Side-chain changes in a nanobody modeled against a RelE/ParE family toxin

The binder covered a surface formed by a strand near the target's N terminus and the helical segments that follow it, where hydrophobic side chains lie among charged ones, mostly lysines. The target was a type II toxin-antitoxin system RelE/ParE family toxin from the Patescibacteria group, possibly a single domain of the protein, and the binder was a 125-residue nanobody. All structures were modeled, and every effect on binding is a prediction drawn from them, not a measurement.

Target sequence: MVYKFVLTKQAATDLRSLEKETVKRILKKLIWFEKQSEPLHYAKRLREPAAGDVRFRIGDYRAIALINHKQKRIEIVQIGHRREIYL

Starting design: QVQLVESGGGLVQTGGSLRLSCAASGRTSSITGMGWFRQAPGKEREFVSSIVPSVGYTFYANSVKGRFTISRDNAKNTVYLQMNSLKAEDTAVYYCAAAVSLGGSFDSPEDYDYWGQGTQVTVSS

The predicted pose of the binder on its target:
């Protein structure tokens, strides 16, 4: 039903390397996705081999996530610029 | 489990300042967000401010923006709320809260998993 978004250690590290206004925009958008009735509607499925199950688009940035269906969690594992994320 | 302990509340005159502290203990590595809420007598608990401790990014309710500052000390697993230019309408019990998710809404108490016992702030003229 309701999926909770969490940041992994790597995703937090990725965010700390970005400019503060970019981080604000990314966090606000991730929270916006989390609040939707179907957050995965806004995600694109990744095909194997891949760093995660889905990706979210946030302007020029991408957030790669693993979906934990049992715990109803979307785990953000990587965040980067579209030109620097190779999936 | 996460335990939260607030401190720093008290009586202060209008225009004064107070600094609240919230120390987290237990499984603090699971915390994704921390925040402050307040509740005045007869009112619903309202959002004041929040922080994403791993990144240091902060959010504020419009009513406190520019007057209150949330900050963190990750080594001590503690967040602070510096409250300046206090007004009578700031009088409330202030609660610290922690979430194990991004907390889909920083302003929704339902998305926070752990709560402190609260500390009273009273602003008098």
């Amino acid at each position: 039903m309701v999926y909770k978004f969490v940041l992994t250690k790597q995703a937090a590290t990725d965010l700390r390397s970005l400019e503060k206004e970019t981080v604000k925009r990314i966090l606000k958008k991730l929270i916006w996705f989390e609040k939707q009735s179907e957050p995965l509607h806004y995600a694109k499925r990744l095909r194997e081999p891949a760093a995660g199950d889905v990706r979210f688009r946030i302007g020029d940035y991408r957030a790669i996530a693993l979906i934990n269906h049992k715990q109803k969690r979307i785990e953000i594992v990587q965040i980067g610029h579209r030109r620097e994320i190779y999936l | 489990q996460v335990q939260l302990v607030e401190s720093g509340g008290g009586l202060v005159q209008t225009g004064g300042s107070l600094r609240l502290s919230c120390a987290a203990s237990g499984r603090t590595s699971s915390i994704t967000g921390m925040g402050w809420f307040r509740q005045a007598p007869g009112k619903e608990r309202e959002f004041v401010s929040s922080i994403v401790p791993s990144v240091g990014y902060t959010f504020y309710a419009n009513s406190v923006k520019g007057r209150f500052t949330i900050s963190r000390d990750n080594a001590k697993n503690t967040v602070y709320l510096q409250m300046n230019s206090l007004k009578a309408e700031d009088t409330a019990v202030y609660y610290c809260a922690a979430a194990v998710s991004l907390g889909g809404s920083f302003d929704s108490p339902e998305d926070y998993d752990y709560w402190g016992q609260g500390t009273q702030v009273t602003v008098s003229s």

Residues are numbered sequentially along each chain, not by an antibody scheme. In the starting model, the binder's CDR2 lay against the helices: S54 made a backbone hydrogen bond to target R16, V55 touched target L15, and Y57 covered target V23, K24 and L27. In CDR3, S101 rested on target K4, while L102 paired its backbone with target F5 and set its side chain against target F5, L7 and L30. Each trial made one change to the running best, initially this design.

Trial 1. S101T, in CDR3, probably left the binder holding the target less tightly. Serine had rested against target K4, whereas the threonine variant could not be placed reliably. Threonine keeps the hydroxyl but adds a methyl branch, which may have been hard to fit beside the target strand.

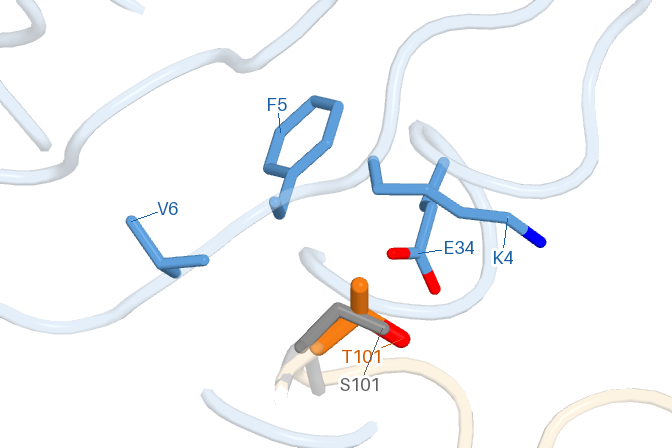
S101T near target K4, F5, V6 and E34, with the old side chain gray, the new one orange and target residues blue. Each close-up shows one of several predicted models, with close polar atoms joined by dashes; the text follows the consensus of the predictions, so the two can differ.

Trial 2. With S101I applied, binding was expected to weaken. Again no dependable arrangement emerged. A larger hydrophobic group might have suited the aliphatic stem of target K4, but the result suggested that this site preferred something small and polar.

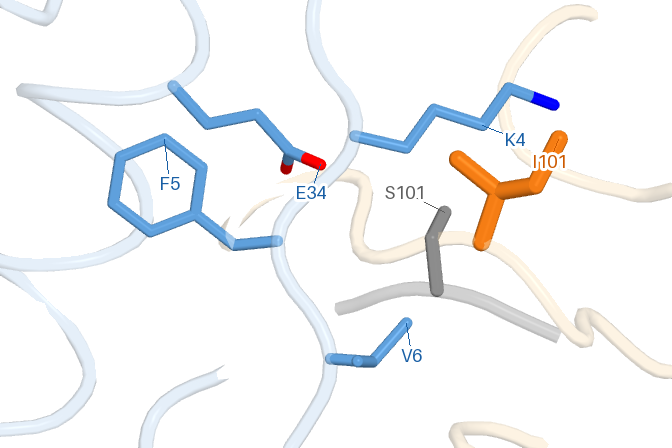
S101I laid onto the earlier design's pose, near target K4, F5, V6 and E34.

Trial 3. When S105Q was modeled in CDR3, the complex was destabilized. Serine had only grazed target I31, and the glutamine variant's placement was uncertain. So light a contact does not explain the loss; serine may instead have supported the loop's shape.

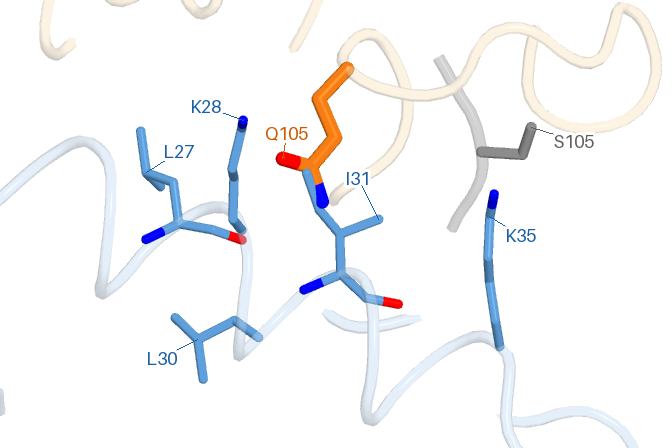
S105Q laid onto the earlier design's pose, near target L27, I31 and K35.

Trial 4. Our calculations indicated that Y57Q, in CDR2, strongly favored complex formation. Glutamine lay against target V23, K24 and L27, as tyrosine had. New hydrogen bonds appeared in CDR3, from binder S101 to target E34 and from binder S108 to target K35. The slimmer, more flexible side chain may have let the whole binder settle more closely. Y57Q was carried forward.

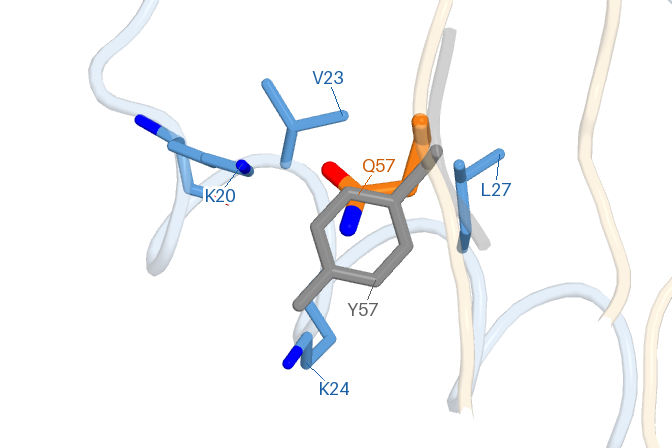
Y57Q beside target K20, V23, K24 and L27.

Trial 5. As a result of S105L, much predicted affinity was lost. Leucine made fuller contact with target I31 than serine had, but the hydrogen bond between binder S108 and target K35 disappeared. The local hydrophobic gain seemed to come at the cost of a disturbed loop.

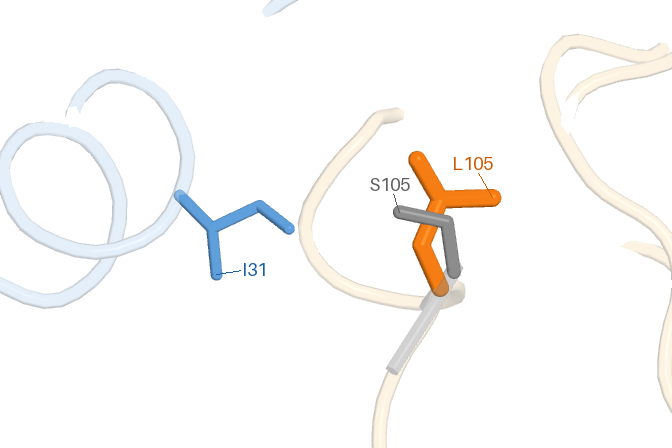
S105L beside target I31.

Trial 6. G103T, in CDR3, probably left the binder attached far less tightly. Glycine had made a backbone hydrogen bond to target E34, while the threonine variant had no trustworthy placement. A side chain branching right beside the backbone may have hindered the conformation needed for that bond.

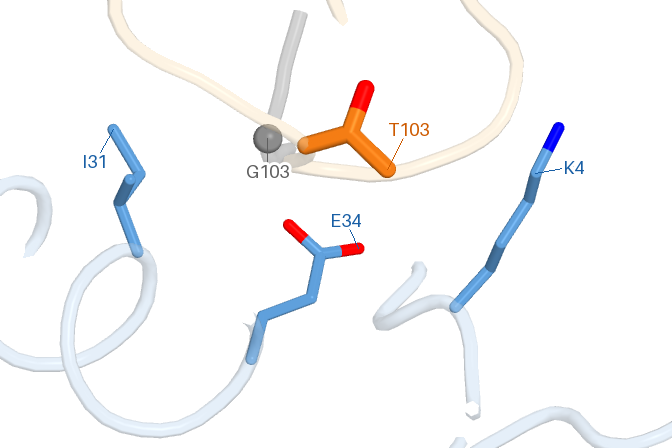
G103T near target K4, I31 and E34.

Trial 7. With F59M applied in CDR2, binding was expected to weaken greatly. Phenylalanine had lain against target K24 and K28, and its replacement left the binding geometry unresolved. A flat aromatic ring can support lysine side chains in a way that flexible methionine presumably could not.

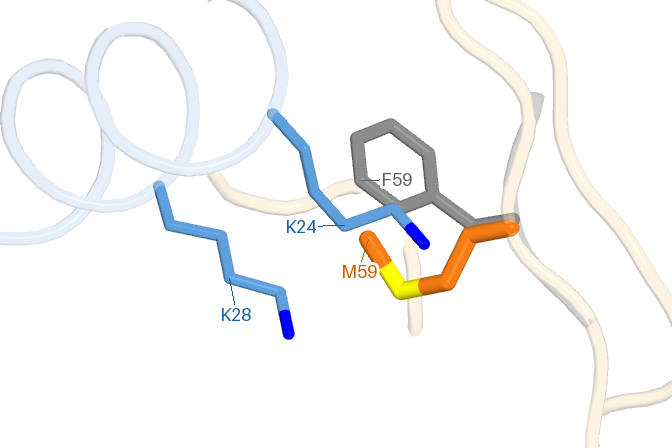
F59M laid onto the earlier design's pose, near target K24 and K28.

Trial 8. When F106L was modeled in CDR3, the complex was essentially unaffected. Phenylalanine had rested on target K28, which leucine only brushed, so close contact from this position appeared to contribute little. The running best kept F106.

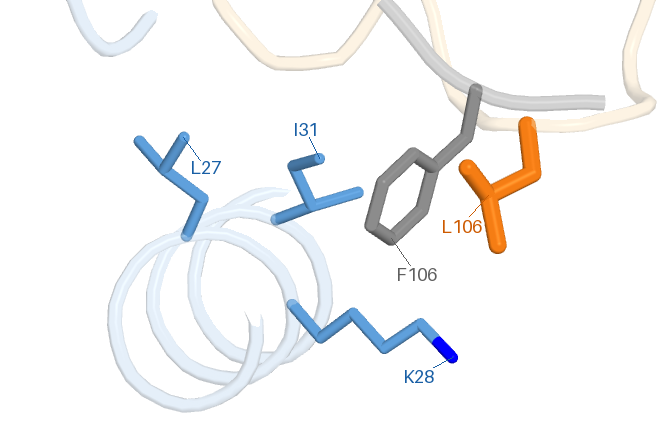
F106L near target L27, K28 and I31.

Trial 9. Our calculations indicated that S101G strongly disfavored complex formation. Serine now both touched target K4 and hydrogen-bonded to target E34; with glycine, no reliable complex was obtained. Smallness alone was evidently insufficient, and the loss of the hydroxyl or the added backbone freedom may have been responsible.

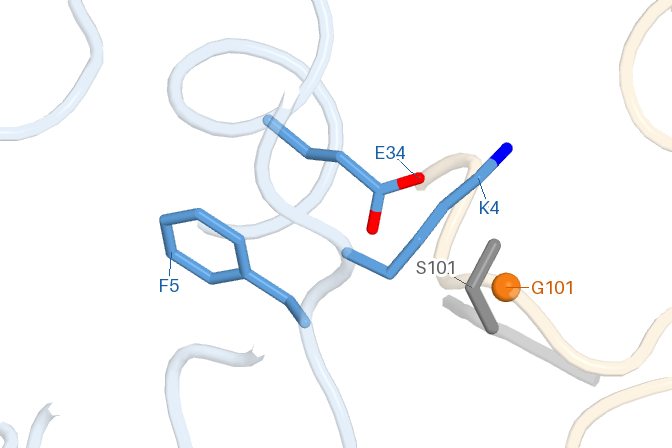
S101G laid onto the earlier design's pose, near target K4, F5 and E34.

Trial 10. As a result of P109A, in CDR3, predicted affinity was gained. Neither proline nor alanine touched the target consistently, so contacts do not explain the gain. Removing the proline ring may have relaxed the loop. P109A joined Y57Q in the running best.

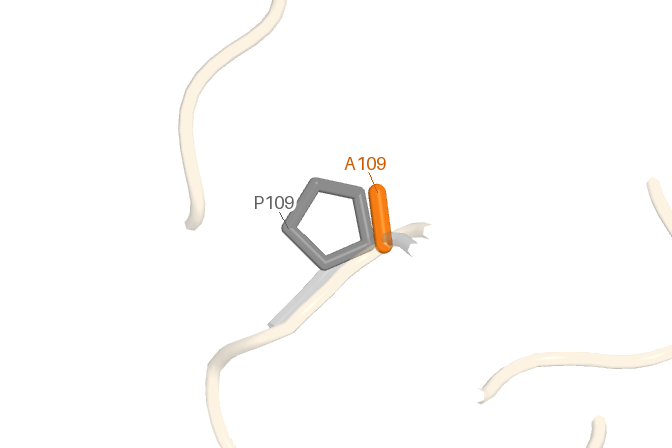
P109A, with no target residue close enough to be drawn.

Trial 11. T32Q, in CDR1, probably left the binder gripping the target more tightly. Threonine had scarcely reached target V6. Glutamine lay against it and hydrogen-bonded to the backbone of target L7, its length and terminal amide apparently well suited to the exposed edge of a strand. The change was kept.

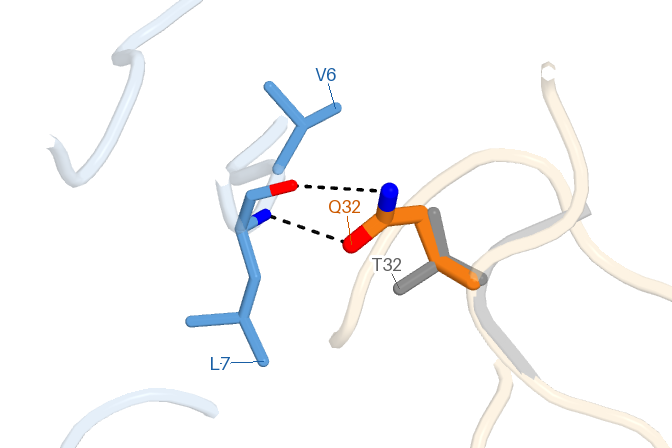
T32Q beside target V6 and L7.

Trial 12. With G103K applied, binding was expected to strengthen. Lysine preserved the backbone hydrogen bond to target E34 and added side-chain contact with target E34 and K35; binder Q57 also renewed its contact with target V23. Unlike threonine, lysine is unbranched, which may have let it add surface without distorting the backbone. Its charge may also have suited the glutamate, although no salt bridge was seen. G103K entered the running best.

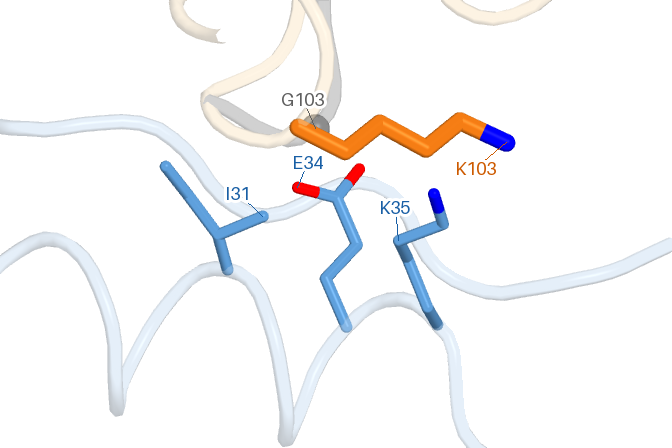
G103K beside target I31, E34 and K35.

Trial 13. When S101M was modeled, the complex was severely destabilized. Serine's contacts with target K4 and E34 gave way to an uncertain placement. Threonine, isoleucine, glycine and methionine had now all fared worse, suggesting that the site required both serine's compactness and its hydroxyl.

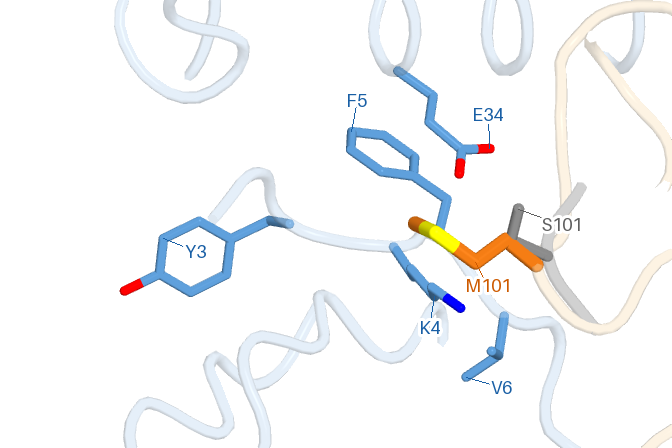
S101M laid onto the earlier design's pose, near target K4, F5, V6 and E34.

Trial 14. Our calculations indicated that S108T, in CDR3, was roughly neutral toward complex formation. Both residues hydrogen-bonded to target K35, so the hydroxyl seemed to be what mattered, with room to spare for a methyl group. S108 was retained.

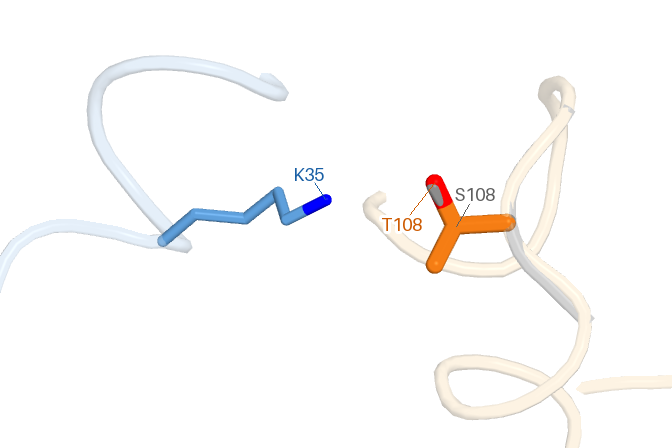
S108T beside target K35.

Trial 15. As a result of L102N, in CDR3, predicted affinity fell sharply. Leucine had nestled among target F5, L7, L27 and L30, while its backbone hydrogen-bonded to target F5 and E34. The asparagine variant could not be positioned with any certainty. Although similar in size, its polar amide was probably a poor match for this hydrophobic patch.

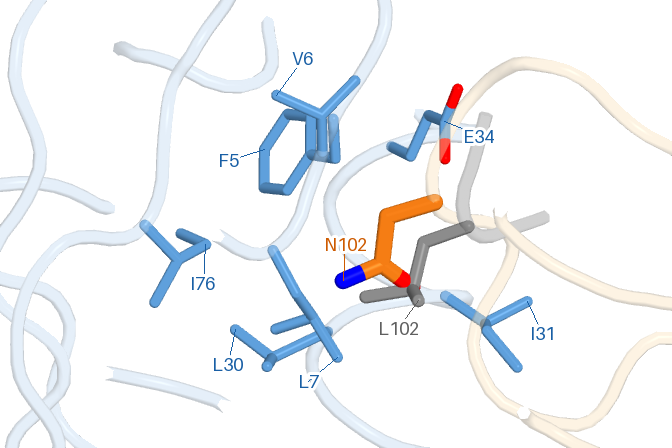
L102N laid onto the earlier design's pose, near target F5, L7, L30 and E34.

Trial 16. L102V probably left the binder holding the target far less tightly. This variant also lacked a dependable placement. Valine is hydrophobic but shorter and branched nearer the backbone, so filling the patch among target F5, L7, L27 and L30 appeared to need leucine's reach and shape as well as its chemistry.

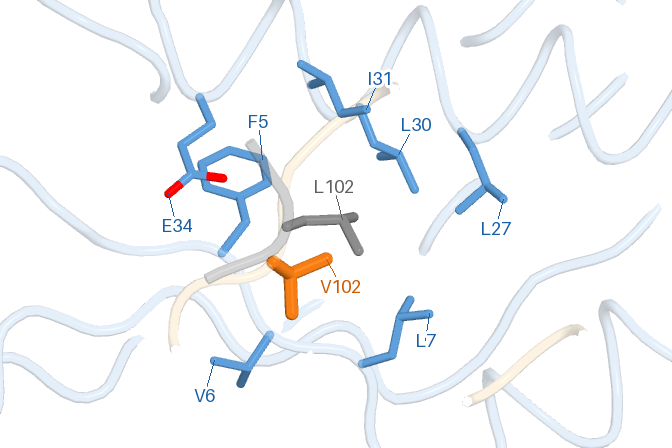
L102V laid onto the earlier design's pose, near target F5, L7, L27 and L30.

Trial 17. With V100L applied in CDR3, binding was expected to persist about unchanged. Valine had lightly touched target K4 and V6, and leucine skimmed only V6. The position appeared peripheral, and V100 stayed.

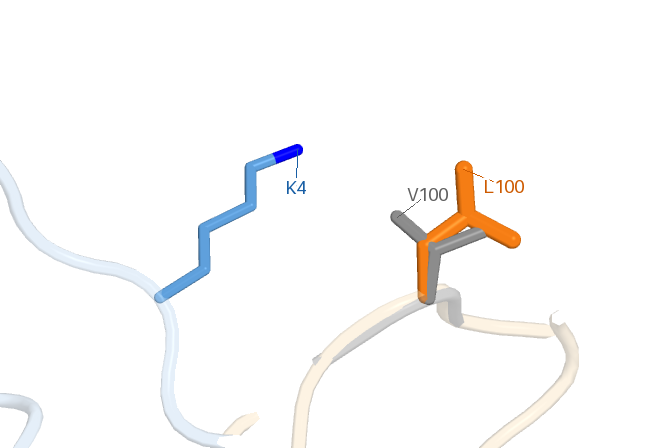
V100L near target K4.

Trial 18. When S105A was modeled, the complex was greatly destabilized. Where serine had grazed target I31, alanine touched target K35 and made a backbone hydrogen bond to target E34. However, binder L102 lost its side-chain contact with target F5 and its backbone bond to E34, and binder F59 lost target K28. Since smaller and larger replacements alike fared worse, serine probably helped hold CDR3 in register.

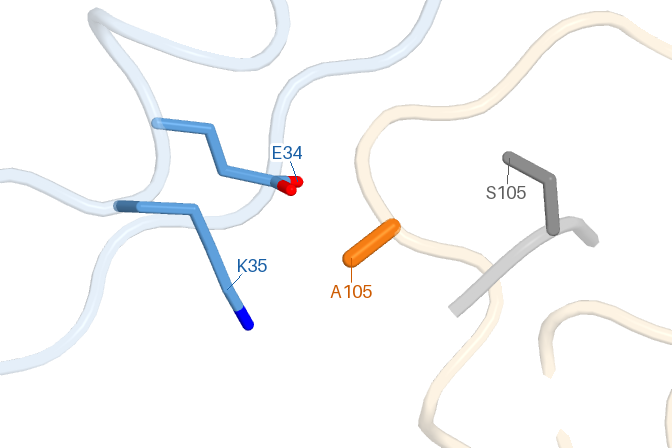
S105A near target E34 and K35, with the old binder laid onto the new pose.

Trial 19. Our calculations indicated that F59T disfavored complex formation. Threonine kept no consistent contact with the target, giving up phenylalanine's hold on K24 and K28, and the hydrogen bond from binder S108 to target K35 was also lost. Together with the methionine result, this pointed to a need for a broad ring here.

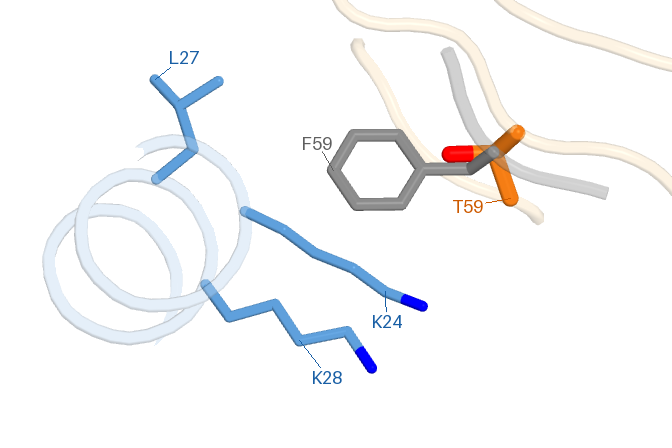
F59T near target K24, L27 and K28.

The best design overall combined T32Q, Y57Q, G103K and P109A. It was predicted to bind far better than the starting design, and its interface was modeled with confidence.

Final design: QVQLVESGGGLVQTGGSLRLSCAASGRTSSIQGMGWFRQAPGKEREFVSSIVPSVGQTFYANSVKGRFTISRDNAKNTVYLQMNSLKAEDTAVYYCAAAVSLKGSFDSAEDYDYWGQGTQVTVSS

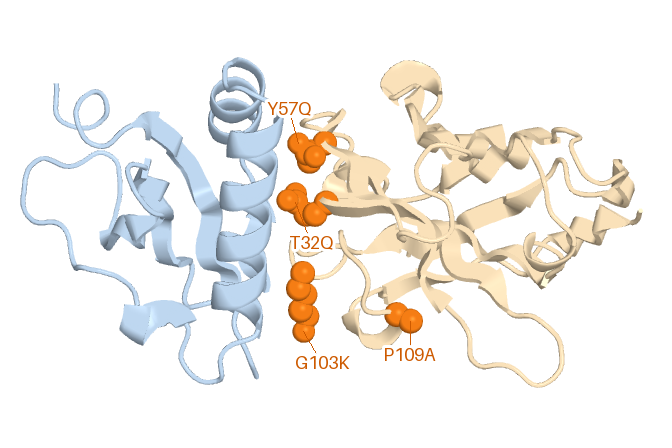
The final complex, with the target pale blue, the binder pale orange and side chains that differ from the start as orange spheres.

The predictions favored an interface centered on CDR3, with leucine at binder position 102 filling the patch formed by target F5, L7, L27 and L30 and pairing its backbone with the strand. Around it, they favored serine at 101 to bond with target E34, serine at 105, apparently for loop shape, and a long, unbranched lysine at 103 against target E34 and K35. Target K35 accepted either serine or threonine at binder 108 and also formed a salt bridge with binder D111, a residue that was never varied. Alanine was preferred to proline at 109, while 100 and 106 tolerated leucine.

Outside CDR3, the models favored glutamine at 32 to reach the backbone of target L7, glutamine over tyrosine at 57 against target V23, K24 and L27, and phenylalanine at 59 across target K24 and K28. Binder S54 and V55, also untested, covered target R16, A12 and L15. The predictions argued against replacing either serine at 101 or 105, shortening L102 or making it polar, placing threonine at 103, and removing the ring at 59. They also disfavored new local contacts that came at the expense of the hydrogen bonds to target E34 and K35.